# Designing a minibinder for an ankyrin repeat protein

The starting design is a 69-residue minibinder whose three helices lie against an ankyrin repeat containing protein from Microbotryomycetes. All structures here, and every gain, loss or lack of change, are computed rather than measured.

Target sequence, possibly one domain of the protein: MTDRPQPSADELAAFLDCCRFGDVEQDDLGDIQRFAAHYGDEWLAKARDDRGNTALHMAGGNGHTDIVQWLLPRLPESALVAQNDALSTPLHWIALNYHLPTLQLLCPRLPLSAFEIKNQHGKTAVQEAEEACEAFVVEEADQETDKGRERVRREKCVAYVLGCMGLGVKKPTGGDESKAEEAEGEVKAEKGEEDDAVKRLTVQAEQIKLEQEAKAKQA

Starting binder sequence: MYEDKFKDQLDFYESQLSYLKEKIIKTGGNKKLKKYFRKDLKQFLDFLKDNGFSVKEQIEIIKKFLNIQ

Computed backbone of the complex, before any changes:
Amino acid sequence: MTDRPQPSADELAAFLDCCRFGDVEQDDLGDIQRFAAHYGDEWLAKARDDRGNTALHMAGGNGHTDIVQWLLPRLPESALVAQNDALSTPLHWIALNYHLPTLQLLCPRLPLSAFEIKNQHGKTAVQEAEEACEAFVVEEADQETDKGRERVRREKCVAYVLGCMGLGVKKPTGGDESKAEEAEGEVKAEKGEEDDAVKRLTVQAEQIKLEQEAKAKQA
Amino acid sequence: MYEDKFKDQLDFYESQLSYLKEKIIKTGGNKKLKKYFRKDLKQFLDFLKDNGFSVKEQIEIIKKFLNIQ
Repeated sequence: MTDRPQPSADELAAFLDCCRFGDVEQDDLGDIQRFAAHYGDEWLAKARDDRGNTALHMAGGNGHTDIVQWLLPRLPESALVAQNDALSTPLHWIALNYHLPTLQLLCPRLPLSAFEIKNQHGKTAVQEAEEACEAFVVEEADQETDKGRERVRREKCVAYVLGCMGLGVKKPTGGDESKAEEAEGEVKAEKGEEDDAVKRLTVQAEQIKLEQEAKAKQA
Repeated sequence: MYEDKFKDQLDFYESQLSYLKEKIIKTGGNKKLKKYFRKDLKQFLDFLKDNGFSVKEQIEIIKKFLNIQ
């Protein structure tokens, strides 16, 4: 008869929610730590949502660098390369969302074979990130906007992952002066027409809950 | 219309938004979950806008992911 408590489905879901939301004001990291203290570290790797996502998918994909930093020394290597139901690893999600600080925590701990893992679409994490970066075209007039800064962020992330895959490749030539210290005023390039549409979608999304709640009540 | 090249990113966002919608319904409209939903929805709209989706395409994808008529 085992004497260690087992988390319920609700407690596992709450743990994964802390990883997903990473709310500093709610002390979600503290709740993660308390969960581990109570149920044991093995659940940090075992917990999966209904799509097969692990804690590291959740915290990494959402860029919660503090939670990823705490998790990594407590996870077995198998958890670092775990595939969800779409065969995506945490690296796929972190790279797709261009979370450079999180990549810098994860990639040094990965075996080289991890960078070759393909998702359901037949693509590695860096292939997905490269393709989305190439699709993100920035016109010269937009270079000093949020769009231009986002392109740079994507390029840095792709370069970082490629560097990790290069097996002892020296750091990219950091002697170049392309260091853009943006003391920029973050001007949101908002068009009235698109802003109105986004605002309407936001209002509609808030109303969706009421309609779905009424439909679920009938079911 | 929204091409093979964004499949994994769309899967990520659909996972996030679908989960939050279902959890908001189950909890009867929890205020904190609604805040997270609005944050994730804004991030998704920014992703679509930043990757060249037209306003019409953004609305269409959102309706599909959230199962709105």

Binder helix 1 runs from target H121 and L96, past W93, to R20 and D17. Helix 2 begins beside target F21 and D23 and, together with helix 3 and the tail, also meets the target stretch around L201 and K209.

## The surface around target N97 and A135

What does Y to V at position 13, in helix 1, do to the starting design?

It is predicted to be harmful. Binder Y13 only grazes target N97, yet with valine the binder cannot be placed reliably. So light a contact does not explain the loss.

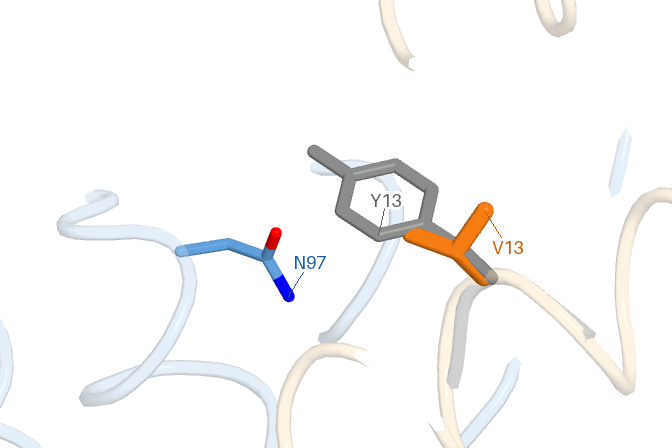
Y to V at position 13 is shown near target N97, with the old side chain gray, the new one orange and target residues blue. Here and below, any dashes link polar atoms that lie close in one sampled model; the text goes by what most predictions agree on, which may be fewer bonds.

How does N to R at position 51, in helix 2, fare?

This substitution is predicted to destabilize the complex. Binder N51 brushes target A132 and F136, and the arginine variant has no dependable modelled placement. A long, charged side chain may fit poorly here.

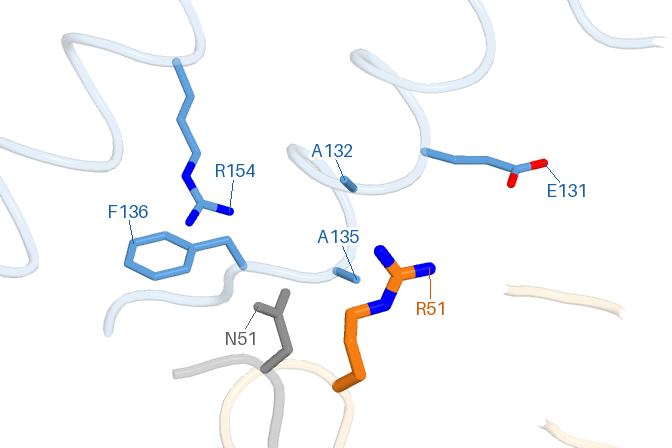
N to R at position 51 is shown with target A132, F136 and R154.

What follows from D to E at position 8 with Q to P at position 9, both in helix 1?

The pair is predicted to be harmless but no better, so the starting design stays. Like the aspartate, binder E8 hydrogen-bonds to target S88 and N119 and rests against L96 and E128. Binder P9 keeps the glutamine's contact with target L96.

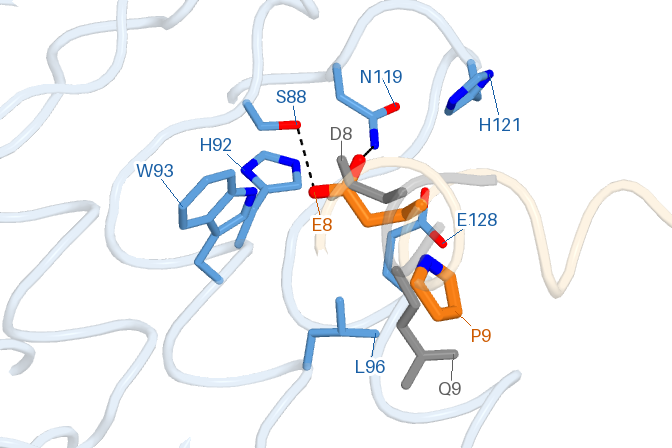
D to E at position 8 and Q to P at position 9 appear with target S88, L96, N119 and E128.

What about F to N at position 12 with I to T at position 25, also in helix 1?

Together they are predicted to be harmful. Binder F12 originally lies against target G61, W93 and N97, and binder I25 against target Q212. The variant yields no trustworthy arrangement. Lost packing is a plausible cause, but neither substitution can be singled out.

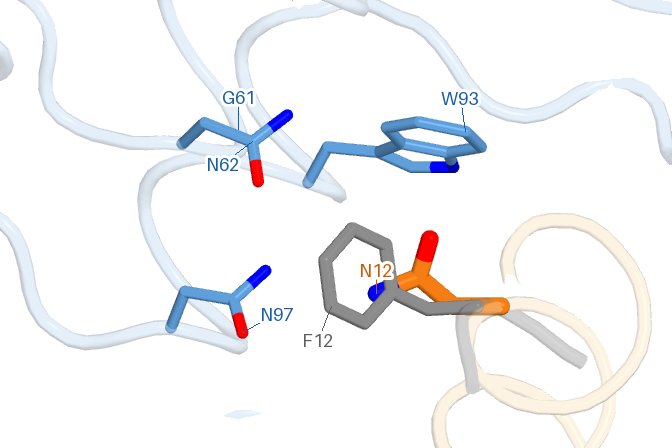
F to N at position 12 is drawn among target G61, W93 and N97.

## The patch at target F21 and D23

How does the complex respond to Y to H at position 36, in helix 2?

Histidine is predicted to stabilize it, and this variant becomes the best design so far. Binder H36 retains tyrosine's packing against target F21 and hydrogen bond to D23, and now also packs against D23. Nearby, binder K32 moves its salt bridge from target D23 to D28 and reaches F21. The smaller ring may let this patch fit more closely.

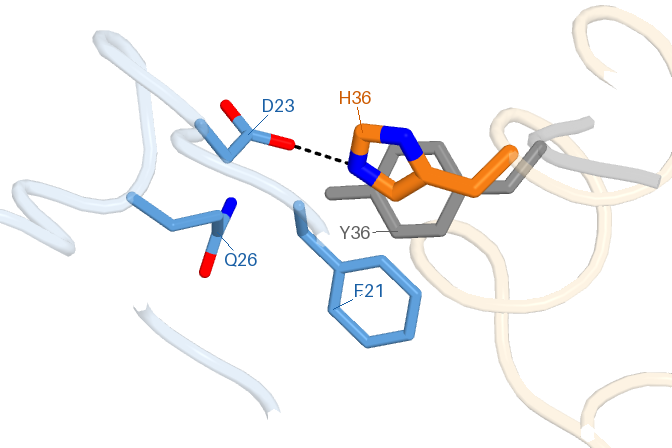
Y to H at position 36 is shown beside target F21, D23 and Q26.

## Along binder helix 1

What happens with D to E at position 8 alone?

It is predicted to be helpful and is carried forward. Binder E8 keeps the hydrogen bonds to target S88 and N119 and remains near the like-charged E128, so its contacts do not explain the gain. The binder shifts, perhaps using the longer side chain's reach. Proline may have masked a benefit earlier, though that variant also lacked H36.

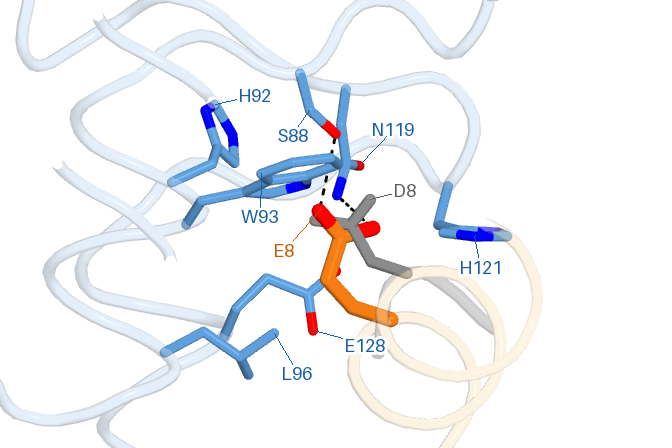
D to E at position 8 appears with target S88, L96, N119 and E128.

What is the effect of S to V at position 15 with I to E at position 25?

The combination is predicted to stabilize the complex, and both are kept. Binder S15 touches target R51, whereas V15 also reaches W93, whose ring suits a nonpolar neighbor. Binder I25 has no lasting contact by now, while E25 lies against target Q212 and hydrogen-bonds to it. Either change could supply the gain.

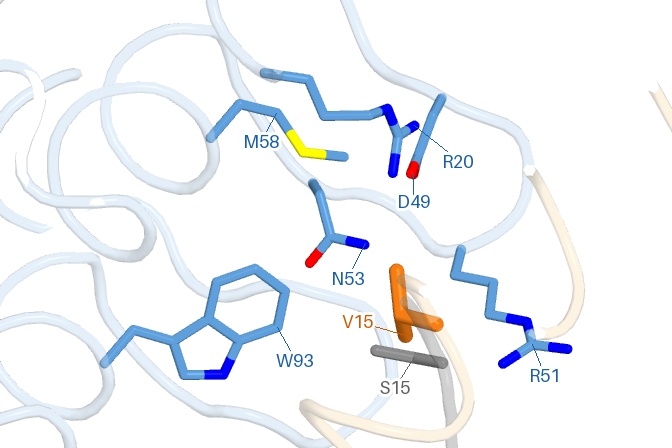
S to V at position 15 is drawn with target D49, R51 and W93.

## Binder helices 2 and 3

How do K to E at position 34 and F to L at position 37, in helix 2, fare together?

They are predicted to be harmful and are dropped. Binder K34 and F37 touch target E213 and K209 respectively, and neither replacement holds a steady contact. Glutamate may be repelled by E213, and leucine may lack the ring's reach. New hydrogen bonds from helix 1 apparently do not compensate.

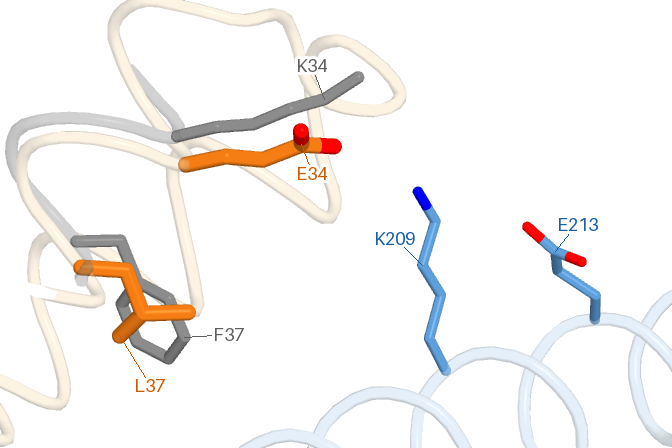
K to E at position 34 and F to L at position 37 appear with target K209 and E213.

What comes of K to R at position 32, in helix 2, with V to K at position 55, in helix 3?

This pair is predicted to be helpful and joins the best design so far. Binder K32 forms a salt bridge with target D28; R32 bridges both D23 and D28 while staying against F21 and Q26. Arginine's broad charged group plausibly suits the paired acids. However, binder position 55 also gives up a faint contact with target A197, and binder E14 gains a salt bridge to target R51, so the credit is uncertain.

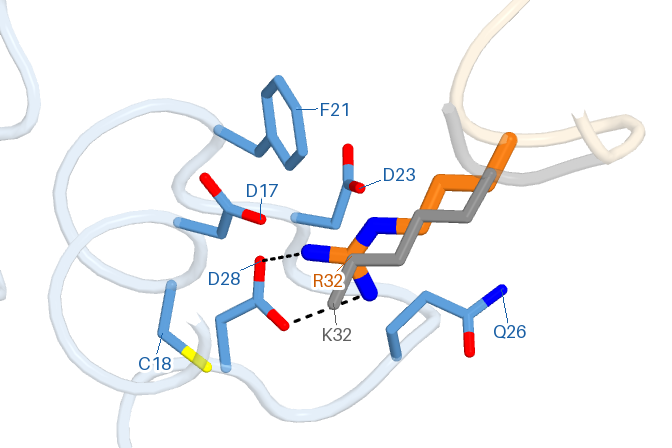
K to R at position 32 is shown among target F21, D23, Q26 and D28.

## Around target W93

What results from F to Q at position 12, in helix 1, with I to K at position 59, in helix 3?

The two are predicted to stabilize the complex, and both are carried forward. Binder Q12 loses phenylalanine's contact with target G61, stays against W93 and hydrogen-bonds to N97. Position 59 has no stable target contact either way. As the binder shifts, its Q16 meets target W93, and its L66 and I68 meet target L201. Glutamine may offer a reach that the shorter asparagine lacked, though neither is tested alone.

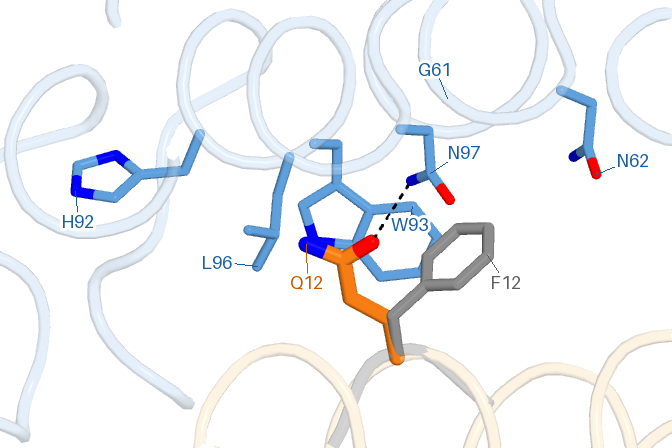
F to Q at position 12 is drawn with target G61, W93 and N97.

What if Q to F at position 12 is combined with V to D at position 15?

This is predicted to destabilize the complex, so Q12 and V15 stay. Binder F12 regains its old packing but cannot make glutamine's hydrogen bond to target N97. Binder D15 keeps contact with target W93 and hydrogen-bonds to N53, but loses R51 and sits near the like-charged D49. This variant alone cannot apportion the loss.

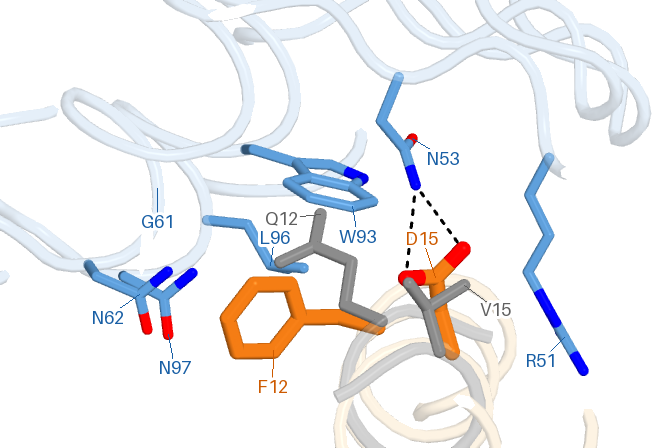
Q to F at position 12 and V to D at position 15 appear with target R51, N53, W93 and N97.

## Target loops at F136, H121 and R51

How does N to H at position 51, in helix 2, affect the design?

It is predicted to make little difference and is not kept. Binder N51 skims target A135, while H51 rests against F136 and hydrogen-bonds to R154. Histidine seems easier to accommodate than arginine was, but added contacts need not bring a gain.

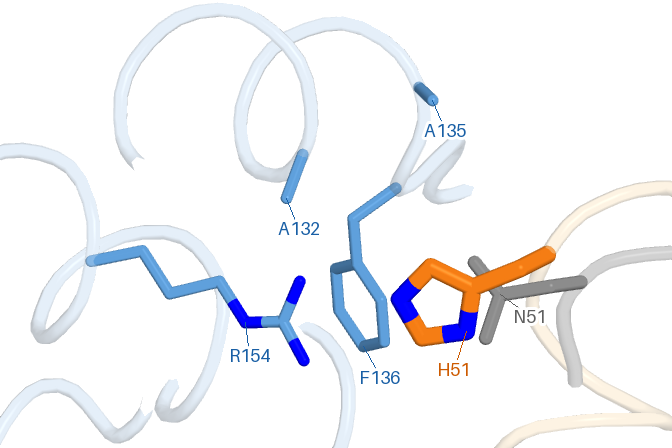
N to H at position 51 is shown beside target A135, F136 and R154.

What do K to S at position 7 and V to D at position 15 do in helix 1?

They are predicted to be harmless, with no gain, and neither is adopted. Binder S7 touches target H121 as lysine does. Binder D15 retains valine's contacts with target R51 and W93, and its hydrogen bond to N53 may offset repulsion from D49. This tolerance points toward F12 as the likelier cause of the earlier loss.

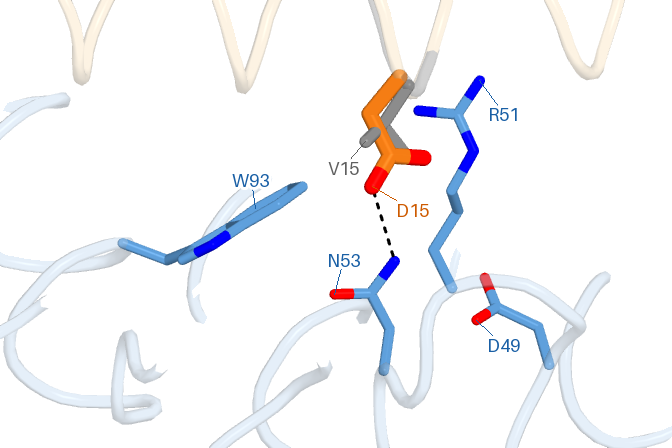
V to D at position 15 is drawn among target D49, R51, N53 and W93.

## Binder helix 2 and the tail

What happens with L to Y at position 33, in helix 2, and I to L at position 68, in the tail?

Predicted stability is about the same, and the pair is left behind. Binder Y33 keeps leucine's contact with target F21 and adds a hydrogen bond to D17, but binder K23 loses its salt bridge to that same acid, perhaps an even trade. Binder position 68 moves from target L201 to I208.

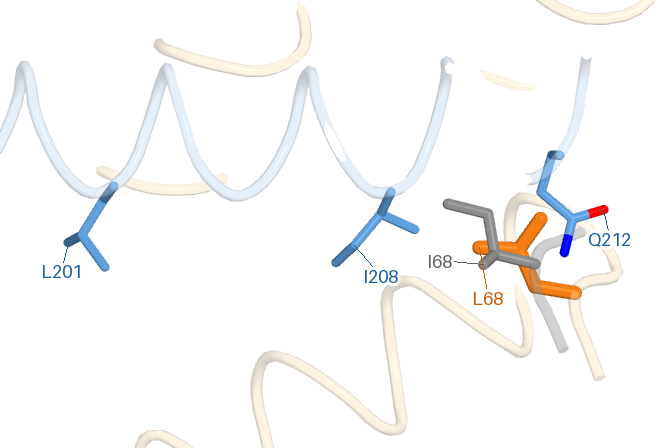
I to L at position 68 appears with target L201, I208 and Q212.

And what of I to L at position 68 by itself?

The predicted effect is neutral, so I68 remains. Leucine gives up the contact with target L201 and finds no steady replacement, suggesting that this tail contact contributes little.

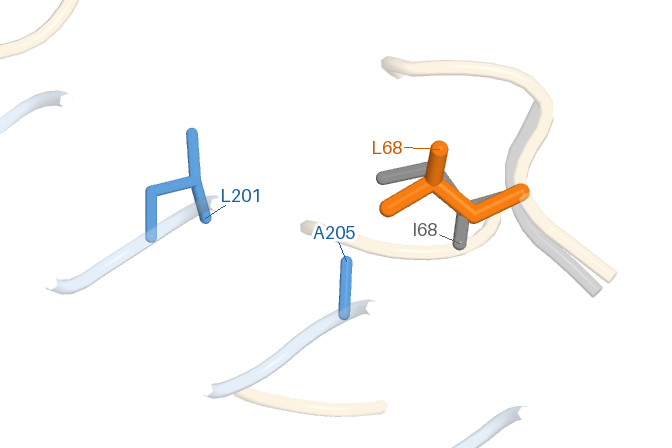
I to L at position 68 is shown near target L201 and A205.

How do H to L at position 36 and L to N at position 41, both in helix 2, turn out?

They are predicted to destabilize the complex greatly and are rejected. Binder L36 still touches target F21 but cannot hydrogen-bond to D23. Binder N41 still meets target L201, now setting a polar amide against a nonpolar side chain. Binder K35 also loses its salt bridge to target D23, and binder R32 its hydrogen bond to target Q26. Either substitution, or both, could be responsible.

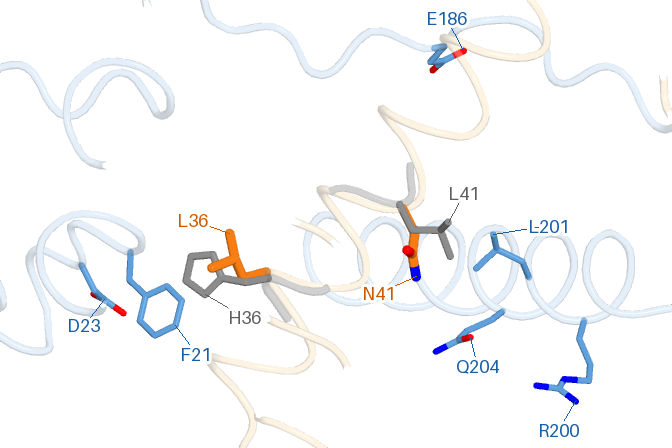
H to L at position 36 and L to N at position 41 appear with target F21, D23 and L201.

## Helix 1 beside target H121 and R51

What does K to S at position 7 do on its own?

It is predicted to be harmless without helping, and K7 stays. Both side chains lie against target H121, so lysine's length and charge appear dispensable.

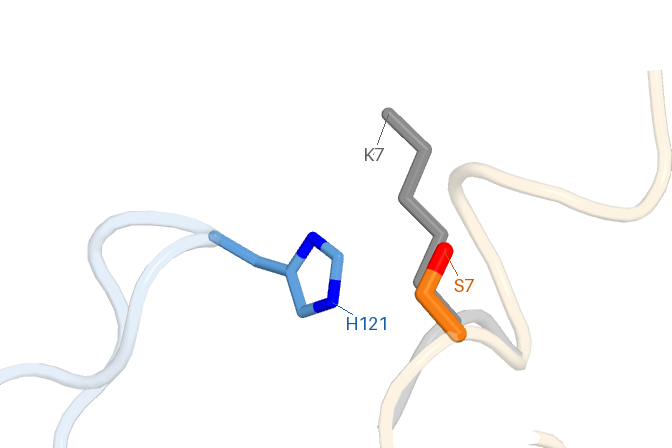
K to S at position 7 is drawn beside target H121.

What is the result of E to D at position 14?

Little change is predicted, and E14 is retained. Either acid forms a salt bridge with target R51, suggesting that this pairing tolerates a shorter side chain.

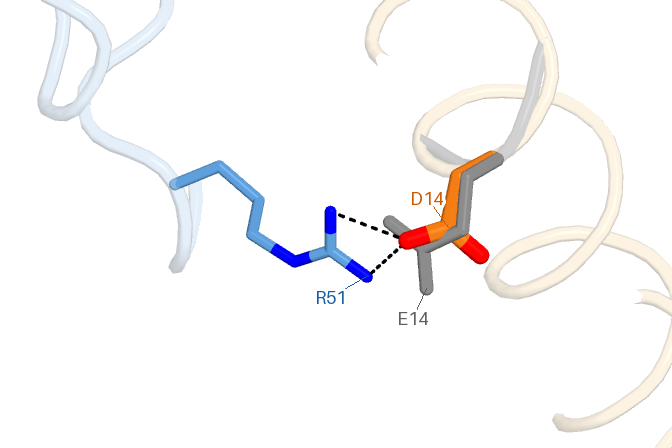
E to D at position 14 is shown with target R51.

## The whole interface

The overall best design is the variant that introduces Q12 and K59, and it also carries E8, V15, E25, R32, H36 and K55. It is predicted to form a far more favorable complex than the starting design, with a confidently modelled interface.

Its sequence is: MYEDKFKEQLDQYEVQLSYLKEKIEKTGGNKRLKKHFRKDLKQFLDFLKDNGFSKKEQKEIIKKFLNIQ

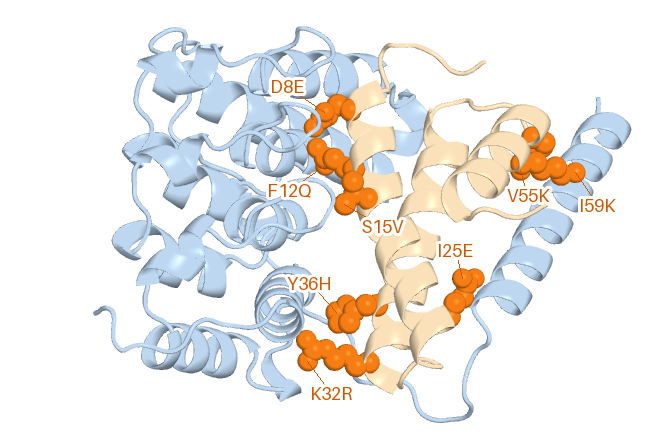
The final complex shows the target in pale blue and the binder in pale orange, with side chains that differ from the start as orange spheres.

Along binder helix 1, the predictions favor polar side chains with enough reach: glutamate at position 8 for target S88 and N119, and probably glutamine at position 12 for target W93 and N97. Valine at position 15 fits against target R51 and W93, though aspartate seems tolerated. Binder D11, Q16, Y19 and K23 extend the polar network but are never varied.

On helix 2, the predictions favor residues that cover target F21 while bonding to the neighboring acids: histidine at position 36 and probably arginine at position 32. Nonpolar binder L41, I62 and L66 cover target L201. Binder positions 7, 14 and 68 accept the alternatives tried.

The predictions disfavor valine at binder position 13 and arginine at position 51. From paired substitutions, they also caution against asparagine at 12 with threonine at 25, against glutamate at 34 with leucine at 37, and most strongly against removing the hydrogen-bonding ring at 36 while making position 41 polar.